# Redesigning an antibody against an HPr domain

The target is an HPr domain-containing protein from Lachnospiraceae.

Target sequence: MKYTIILNSVEDAYSFVDKVEKYDCDVELISGRFHIDAKSLLGVLAMGIRKKMLMLVQDMPCEEIRSDLQRFIA

Starting antibody Fv, with heavy (HC) and light (LC) chains each numbered sequentially: VH: EVQLVESGGGLVQPGGSLRLSCVASGFTFSKYDMNWVRQAPGKGLEWLSYINKGGDKTYYADSVKGRFTISRDNAKNSMYLQMNSLRAEDTAVYYCVRARSYSKENTPLQTFLSWGQGTLVTVSS VL: DIVMTQSPLSLPVTPGEPASISCRSSQSLDLLGMRLLDWYLQKPGQSPQLLIYLASRRASGVPDRFSGSGSGTDFTLKISRVEAEDVGVYYCMQSYGLPTFGQGTRLEIK

This is the structural model for those sequences.
Amino acid sequence: MKYTIILNSVEDAYSFVDKVEKYDCDVELISGRFHIDAKSLLGVLAMGIRKKMLMLVQDMPCEEIRSDLQRFIA
Amino acid sequence: EVQLVESGGGLVQPGGSLRLSCVASGFTFSKYDMNWVRQAPGKGLEWLSYINKGGDKTYYADSVKGRFTISRDNAKNSMYLQMNSLRAEDTAVYYCVRARSYSKENTPLQTFLSWGQGTLVTVSS
Amino acid sequence: DIVMTQSPLSLPVTPGEPASISCRSSQSLDLLGMRLLDWYLQKPGQSPQLLIYLASRRASGVPDRFSGSGSGTDFTLKISRVEAEDVGVYYCMQSYGLPTFGQGTRLEIK
Repeated sequence: MKYTIILNSVEDAYSFVDKVEKYDCDVELISGRFHIDAKSLLGVLAMGIRKKMLMLVQDMPCEEIRSDLQRFIA
Repeated sequence: EVQLVESGGGLVQPGGSLRLSCVASGFTFSKYDMNWVRQAPGKGLEWLSYINKGGDKTYYADSVKGRFTISRDNAKNSMYLQMNSLRAEDTAVYYCVRARSYSKENTPLQTFLSWGQGTLVTVSS
Repeated sequence: DIVMTQSPLSLPVTPGEPASISCRSSQSLDLLGMRLLDWYLQKPGQSPQLLIYLASRRASGVPDRFSGSGSGTDFTLKISRVEAEDVGVYYCMQSYGLPTFGQGTRLEIK
């Protein structure tokens, strides 16, 4: 599953990673040519804030993870 | 219920060896980085060693490097600390610590989530 | 090693009053907006427990009378109204590098 997300602050990044960490699925963030593990807070912050990123979620727990992350989806 | 249970502490002479064990339950052990931290009687906390979730990356405090070896067996939900060439200043309570890592690149960027009850090591003649 | 310095080392407090503990590091703990500073409480006879992570986030089950703040090299833990159960030793820890702890602050009811 693919979603466009925006993290508007460092606190959004903290919250986003805390939520993603709860799920046993792979989640990637993509910006241009860069792909990073969305469970890595260091990687998420290195990608930057206040810009659109593509989030890829491996397999479904689509209902729960999507609901948890809804406020970041653009 | 997250539990970390240390064992293997006791009285040992200087120059001796001891192997500490930590058995984990209540969480998926193989998904967490692990640490050893000690506390000398009446003193503060001292980090000793780190092992990543896969067991292929380790770090040590200078005070124990070359003498202590951290390892883990994910099939047994266990972590170990092999302590060699023990000295009087190694006398302490030793804690098994579960960590959350903030990086995938084998750096110590982490928070200590859970601590065991500790096991006492006394190094004395 | 990154040196962590706490003050005060001893903190007698009247129940119901606020308390404040300072932690200073020998270098900045900021990395890409992360503030790699945690607070732990060790109650008498117990193992340490996590209170605050990433400078300001409360761990699960920690009452909201505990708050953390600061950035760079200066960090503060505040307890808005001290209760008897808050007695113990408070440690700050950095994990910007290999972990190091402050000396601890012993909070006691006077």

Every structure and effect on binding here is a computed, presumably reasonable guess, and none has been measured.

1. What does HC K104R/L109F with LC S56D do to the starting design? Prediction: this variant binds more weakly. In the starting design, HC K104 in CDR-H3 forms a salt bridge with target D37, HC L109 rests against target L42, and LC S56 has no regular partner. The HC changes preserve charge and hydrophobicity while adding bulk, but the variant has no reliable docked position, so the cause stays unclear.

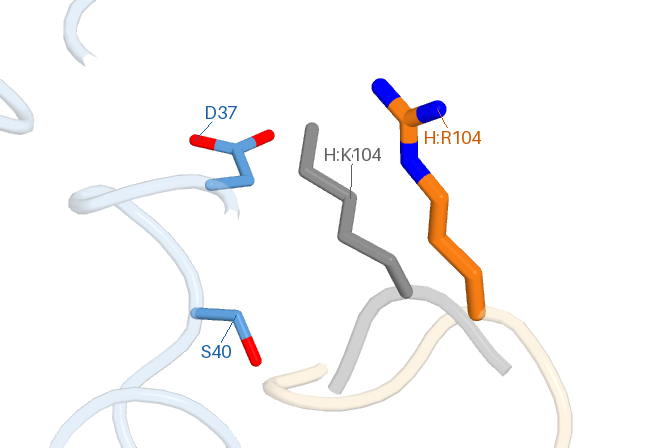
HC K104R is overlaid on the earlier pose near target D37 and S40, with the old side chain gray, the new one orange and target residues blue. These views use one predicted model apiece and draw its polar contacts as dashes; the text counts only contacts that most of the models share.

2. How does LC L32I/L54P fare? Prediction: it is expected to be a weaker binder. LC L32 in CDR-L1 lies against target A46, and LC L54 in CDR-L2 against target Y14. Proline restricts the backbone and has less reach than leucine, which may matter here, although the modelled complex is too uncertain to separate the changes.

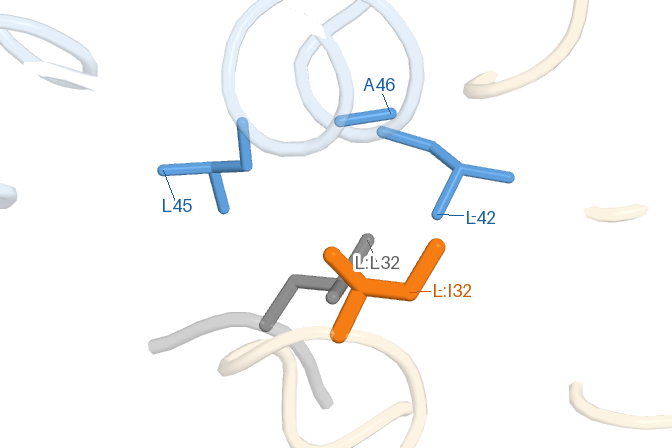
LC L32I is shown with target L42, L45 and A46.

3. What about HC L109T with LC L32F/R35A? Prediction: the calculation disfavors it. The leucines that cover target L42 and A46 give way to a small polar residue and a bulky ring, while LC R35 only grazes target Y14 to begin with. A poorer fit to this hydrophobic patch is plausible, but no dependable binding mode emerges. The starting design remains the running best.

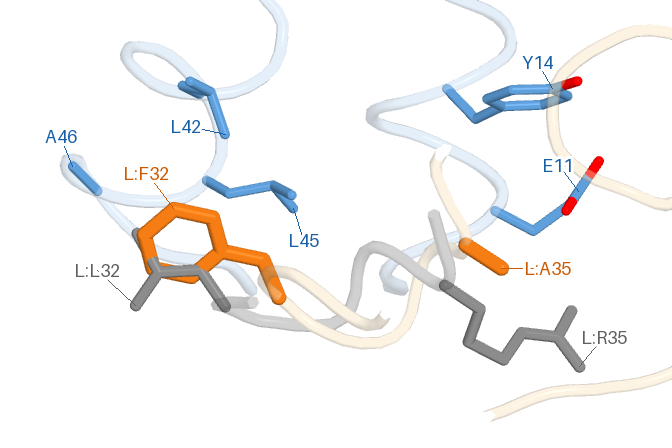
LC L32F/R35A is shown with target E11, Y14, L42, L45 and A46.

4. What happens with HC Y32K and LC M34V? Prediction: the pair binds more tightly, and becomes the running best. HC Y32 in CDR-H1 has no steady partner, whereas lysine forms a salt bridge with target E21. LC V34 keeps methionine's contact with target L41 and L42 but no longer reaches L45. Elsewhere, HC K31 gains a hydrogen bond to the backbone of target D24, HC K104 loses its bridge to target D37, and LC L54 slips off target Y14. The new charge pair is an appealing explanation, though neither change is tested alone.

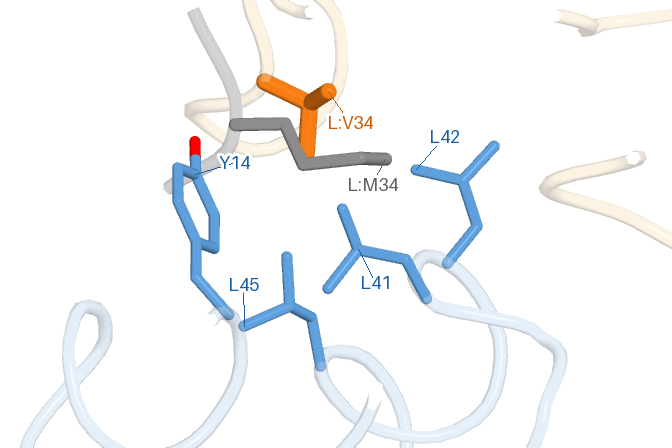
LC M34V is shown with target Y14, L41, L42 and L45.

5. What follows from HC T28G/Y102S with LC L32Y? Prediction: binding is much weaker. In the running best, HC T28 hydrogen-bonds to target D24, and LC L32 touches target L42. HC Y102 lies against target L41 while its backbone hydrogen-bonds to target S40, L41 and L42. Serine has the same backbone, but losing the ring may unsettle it. The variant cannot be placed with confidence, so that is only an inference.

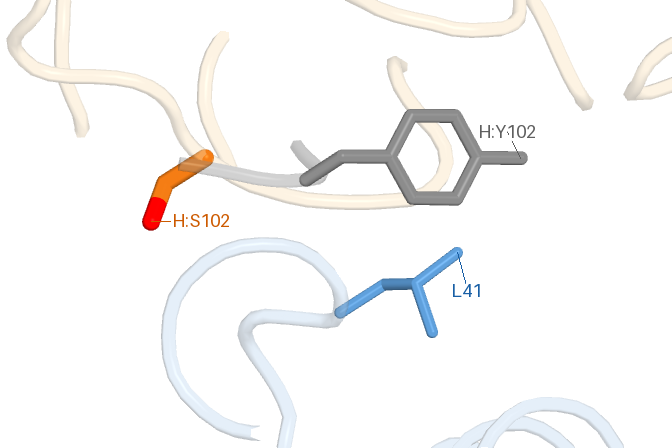
HC Y102S is overlaid on the earlier pose beside target L41.

6. How does HC S101A/S103L with LC L32I compare? Prediction: binding is essentially unchanged, and the running best stays. HC A101 brushes target K39 just as serine does. HC L103 turns a glancing contact into proper packing against target L42, and LC I32 keeps its hold on that same residue. Extra hydrophobic contact brings no net gain here, and isoleucine appears tolerable at LC 32.

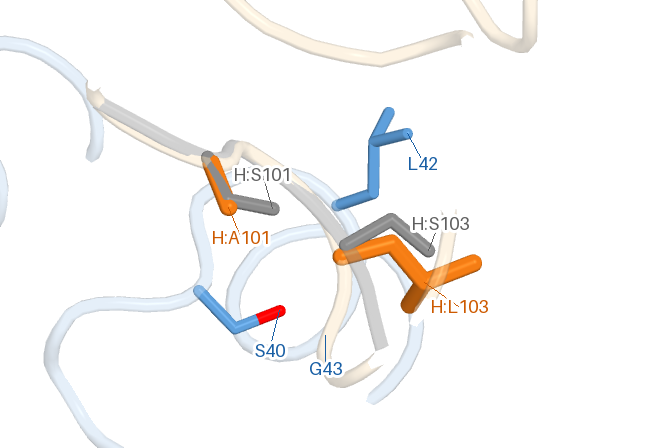
HC S103L/S101A is shown with target S40, L42 and G43.

7. What is the effect of HC K31N/K53Y? Prediction: the variant is expected to be a weaker binder. HC K31 forms a salt bridge with target D26 and a hydrogen bond to the backbone of target D24, while the shorter, neutral asparagine only skims D24. In CDR-H2, tyrosine loses the faint contact of HC K53 with target D37. Removing positive charge beside acidic residues probably accounts for the decline.

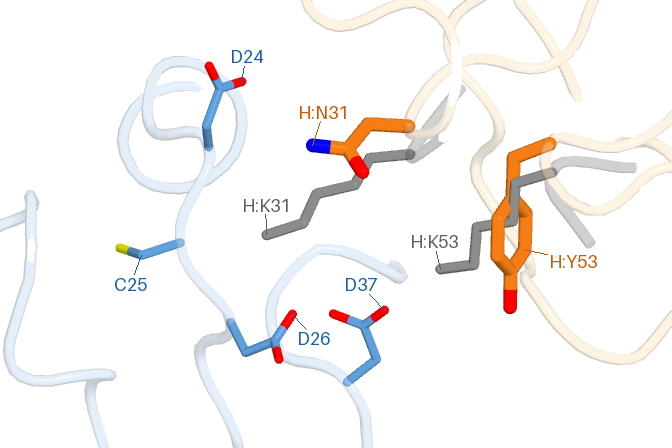
HC K31N/K53Y is shown with target D24, C25, D26 and D37.

8. Where does HC K104S with LC G33W/Y53R lead? Prediction: it is favored by the calculation, and all three changes carry forward. HC S104 hydrogen-bonds through its backbone to target S40, which the lysine scarcely meets. LC W33 keeps glycine's backbone hydrogen bond to target Y14 and adds a large ring against target V10. At framework position LC 53, a hydrogen bond and packing with target D18 become a salt bridge. HC Y102 also gains contact with target L42. Each gain makes chemical sense, but their shares are unknown.

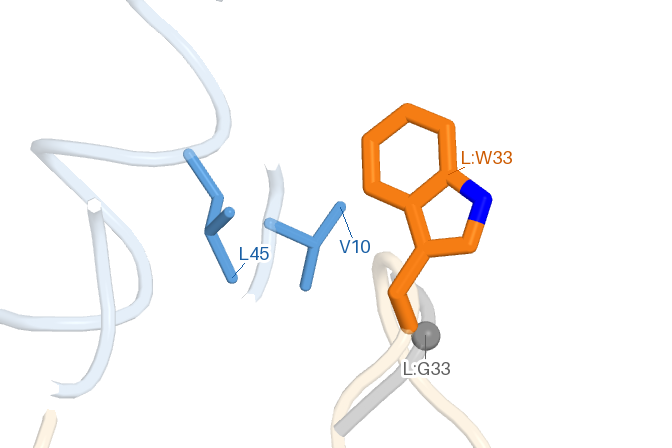
LC G33W is shown with target V10 and L45.

9. What about HC T28S/R100I with LC L32I? Prediction: this combination binds far more weakly, and no trustworthy arrangement of the complex emerges. HC R100 pairs with target D18 and lies along target E21, an acidic setting that isoleucine cannot complement. That makes it the likeliest cause, since serine retains a hydroxyl that could meet target D24 and LC L32I is tolerated in variant 6.

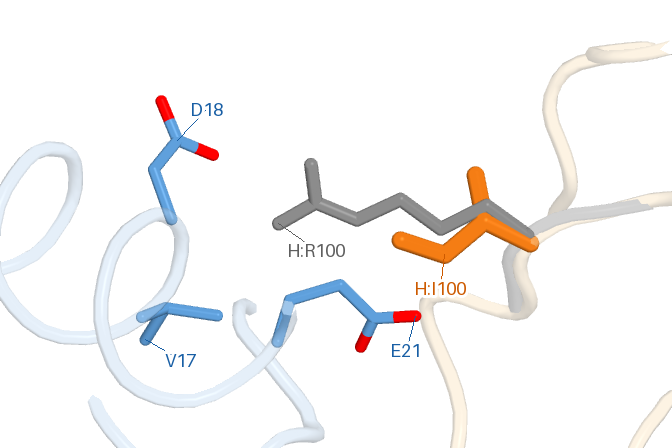
HC R100I is overlaid on the earlier pose near target V17, D18 and E21.

10. How does HC K31I/Y102F/S103F do? Prediction: the calculation strongly disfavors it. Isoleucine cannot reproduce the polar bonds of HC K31 with target D24 and D26. In CDR-H3, HC 102 loses its hydroxyl and HC 103 gains a ring, right where the loop meets target S40 to L42. Lost charge and crowding are both possible causes, but the docking is too uncertain to say.

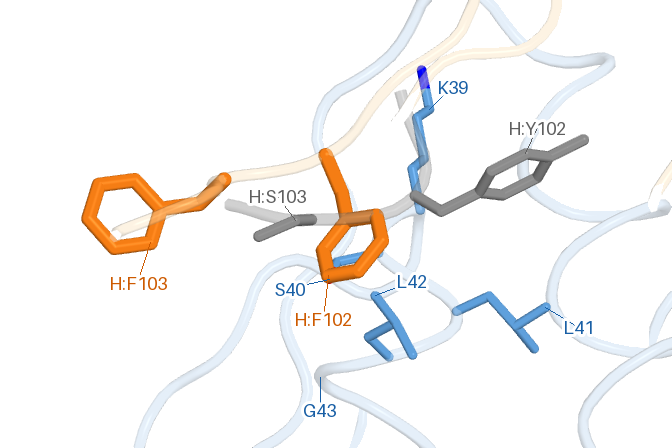
HC Y102F/S103F is overlaid on the earlier pose along target K39 to G43.

11. What comes of HC T28S/R100K/Y102E? Prediction: it is expected to be a much weaker binder. Lysine retains the charge that HC R100 offers target D18, though with less reach. Glutamate replaces the ring covering target L41 and L42 with a charge, a poor match for leucines. With no reliable pose, this suggests only that keeping a positive HC 100 and a hydroxyl at HC 28 is not enough.

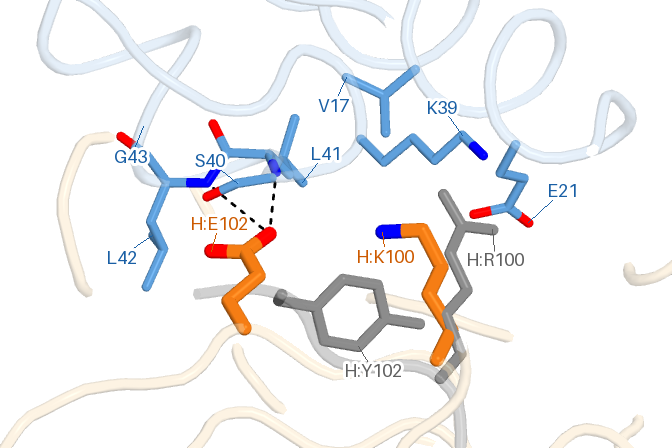
HC Y102E/R100K is shown with target V17, E21 and K39 to G43.

12. What does HC K31R/N106P/P108F do? Prediction: it binds more tightly, and takes over as the running best. Where lysine bridges to target D26 and hydrogen-bonds to the D24 backbone, HC R31 forms salt bridges with both and packs against target D24 and C25. Its broad charged group seems to suit this acidic loop, despite the like charge of target K39 nearby. HC 106 and 108 have no consistent target contact before or after, though they could influence the shape of CDR-H3.

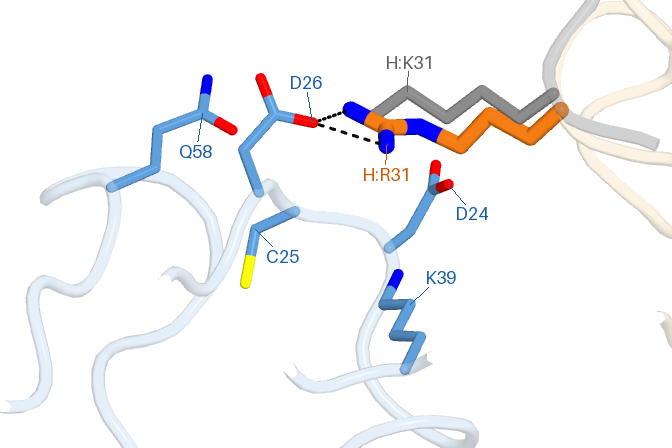
HC K31R is shown with target D24, C25, D26, K39 and Q58.

13. How does LC W33R/R53M compare? Prediction: this variant is disfavored. LC R33 still touches target V10 and keeps the backbone bond to target Y14. LC M53, however, gives up the salt bridge with target D18, and LC L32 loses contact with target A46. The missing charge pair is the most visible cost, although arginine may also be a poorer neighbor for valine than tryptophan is.

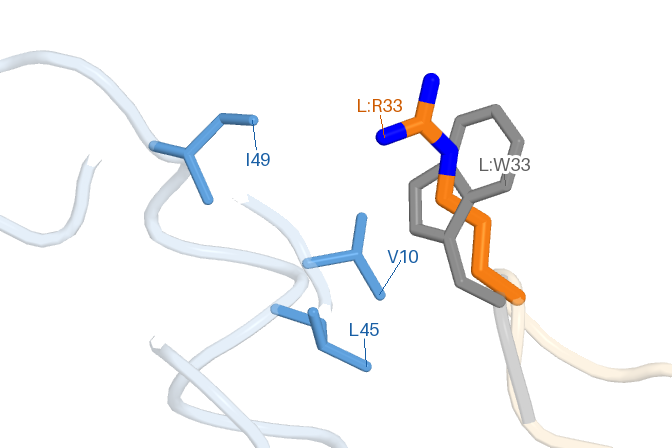
LC W33R is shown with target V10, L45 and I49.

14. What happens with LC L32Y/W33E? Prediction: binding is weaker. LC Y32 fails to keep leucine's contacts with target L42 and A46, and HC Y102 also loses its packing against L42. LC E33 retains the contacts with target V10 and Y14, but brings a charge to a nonpolar spot. Poorer coverage of the hydrophobic patch is a reasonable reading.

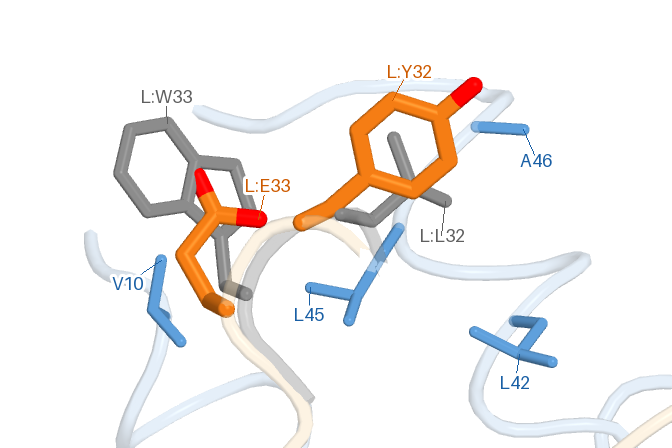
LC W33E/L32Y is shown with target V10, L42, L45 and A46.

15. What is the effect of HC R31K/S104K? Prediction: restoring these starting lysines gives a much weaker binder. HC K31 manages a hydrogen bond to the backbone of target D24, without arginine's salt bridges or packing. HC K104 loses the backbone bond to target S40 and does not recover its original bridge to target D37. Equal charge does not seem to make lysine a substitute for arginine, though both changes may contribute.

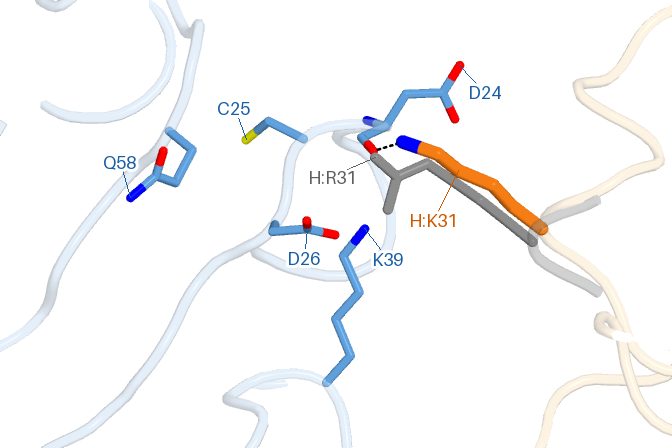
HC R31K is shown with target D24, C25, D26, K39 and Q58.

16. How does HC R31Y/Y102R/L109K fare? Prediction: it is strongly disfavored by the calculation. HC Y31 still lies against target D24 and C25 but cannot form salt bridges. HC R102 keeps the backbone bonds to target L41 and L42, yet loses the packing against them and the bond to target S40. HC K109 still touches target L42, now carrying a charge. The variant takes charge from an acidic region and adds it to a greasy one, which probably hurts in both places.

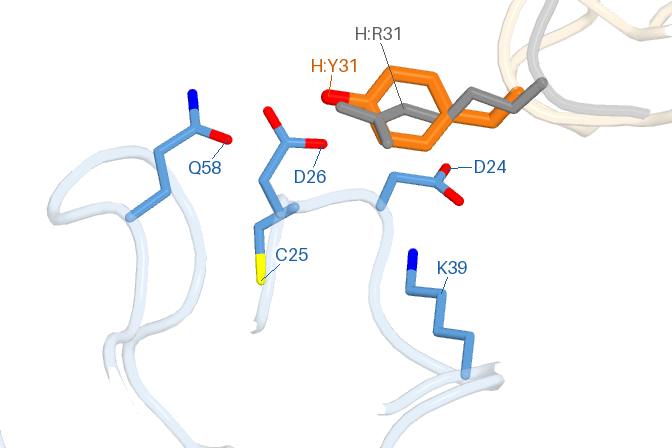
HC R31Y is shown with target D24, C25, D26, K39 and Q58.

17. What about HC S104Q with LC L31Q? Prediction: the calculation rates it about level with the running best, which is retained. HC Q104 preserves the backbone bond to target S40, reaches target I36 and D37, and hydrogen-bonds to the D37 backbone. LC Q31 touches target L42 as leucine does. Either both changes are neutral or a gain at one offsets a loss at the other.

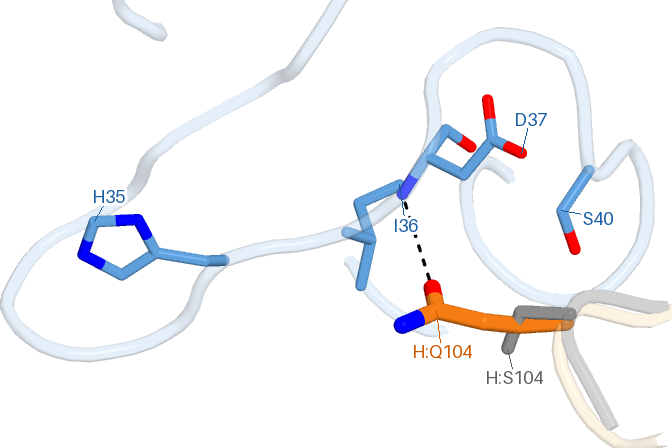
HC S104Q is shown with target H35, I36, D37 and S40.

18. What follows from LC L32F/R35M? Prediction: the pair binds more weakly. LC F32 only brushes target L42 and loses target A46, while LC M35 drops arginine's marginal contact with target Y14. Phenylalanine is hydrophobic like leucine, so shape is a likelier problem than polarity, consistent with the other variants that put a ring at LC 32.

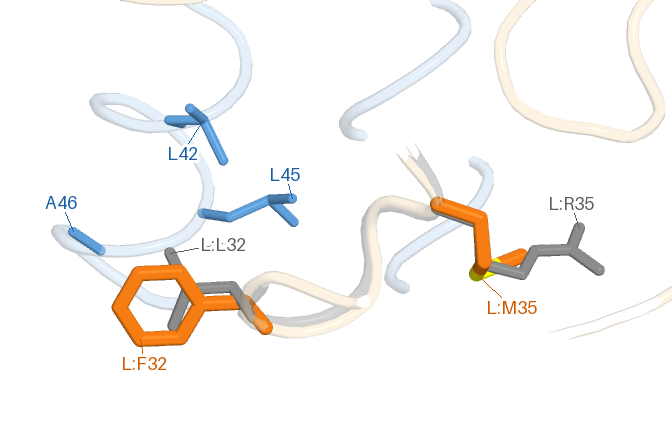
LC L32F/R35M is shown with target L42, L45 and A46.

The best design overall is variant 12, which carries HC K31R/Y32K/K104S/N106P/P108F and LC G33W/M34V/Y53R. It is predicted to bind far more tightly than the starting design, with moderate confidence in the modelled interface.

Final sequence: VH: EVQLVESGGGLVQPGGSLRLSCVASGFTFSRKDMNWVRQAPGKGLEWLSYINKGGDKTYYADSVKGRFTISRDNAKNSMYLQMNSLRAEDTAVYYCVRARSYSSEPTFLQTFLSWGQGTLVTVSS VL: DIVMTQSPLSLPVTPGEPASISCRSSQSLDLLWVRLLDWYLQKPGQSPQLLIRLASRRASGVPDRFSGSGSGTDFTLKISRVEAEDVGVYYCMQSYGLPTFGQGTRLEIK

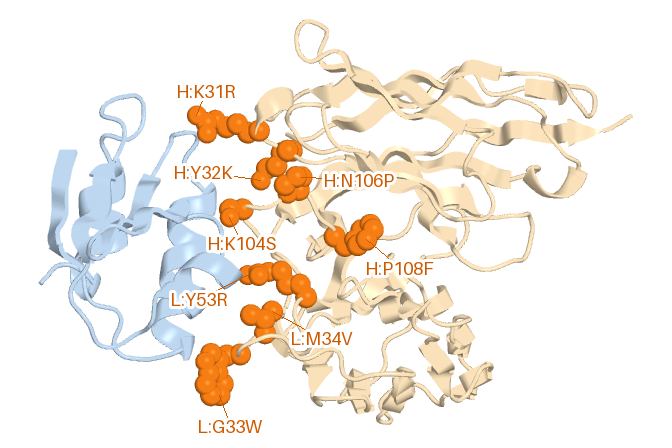
The final complex has the target in pale blue, the binder in pale orange and the side chains that differ from the start as orange spheres.

So what does this target want? Along its acidic surface, the predictions favor positive side chains: HC R31 at target D24 and D26, HC K32 at target E21, and HC R100 and LC R53 at target D18. HC T28 adds a hydrogen bond to target D24, and LC R57, never varied, pairs with target E11 and D18.

Over the hydrophobic patch of target L41, L42 and A46, they favor well-fitting nonpolar groups: the ring of HC Y102, leucine at HC 109, valine at LC 34, and leucine or isoleucine at LC 32. LC W33 covers target V10, and LC L54 rests against target Y14. The backbone bonds from CDR-H3 to target S40 through L42 appear worth preserving, with serine or glutamine at HC 104.

The calculations argue against neutralizing HC 31, HC 100 or LC 53, replacing HC Y102, putting an aromatic ring at LC 32, or placing a charge at LC 33. Every variant makes several changes at once, so these preferences are inferred from recurring patterns.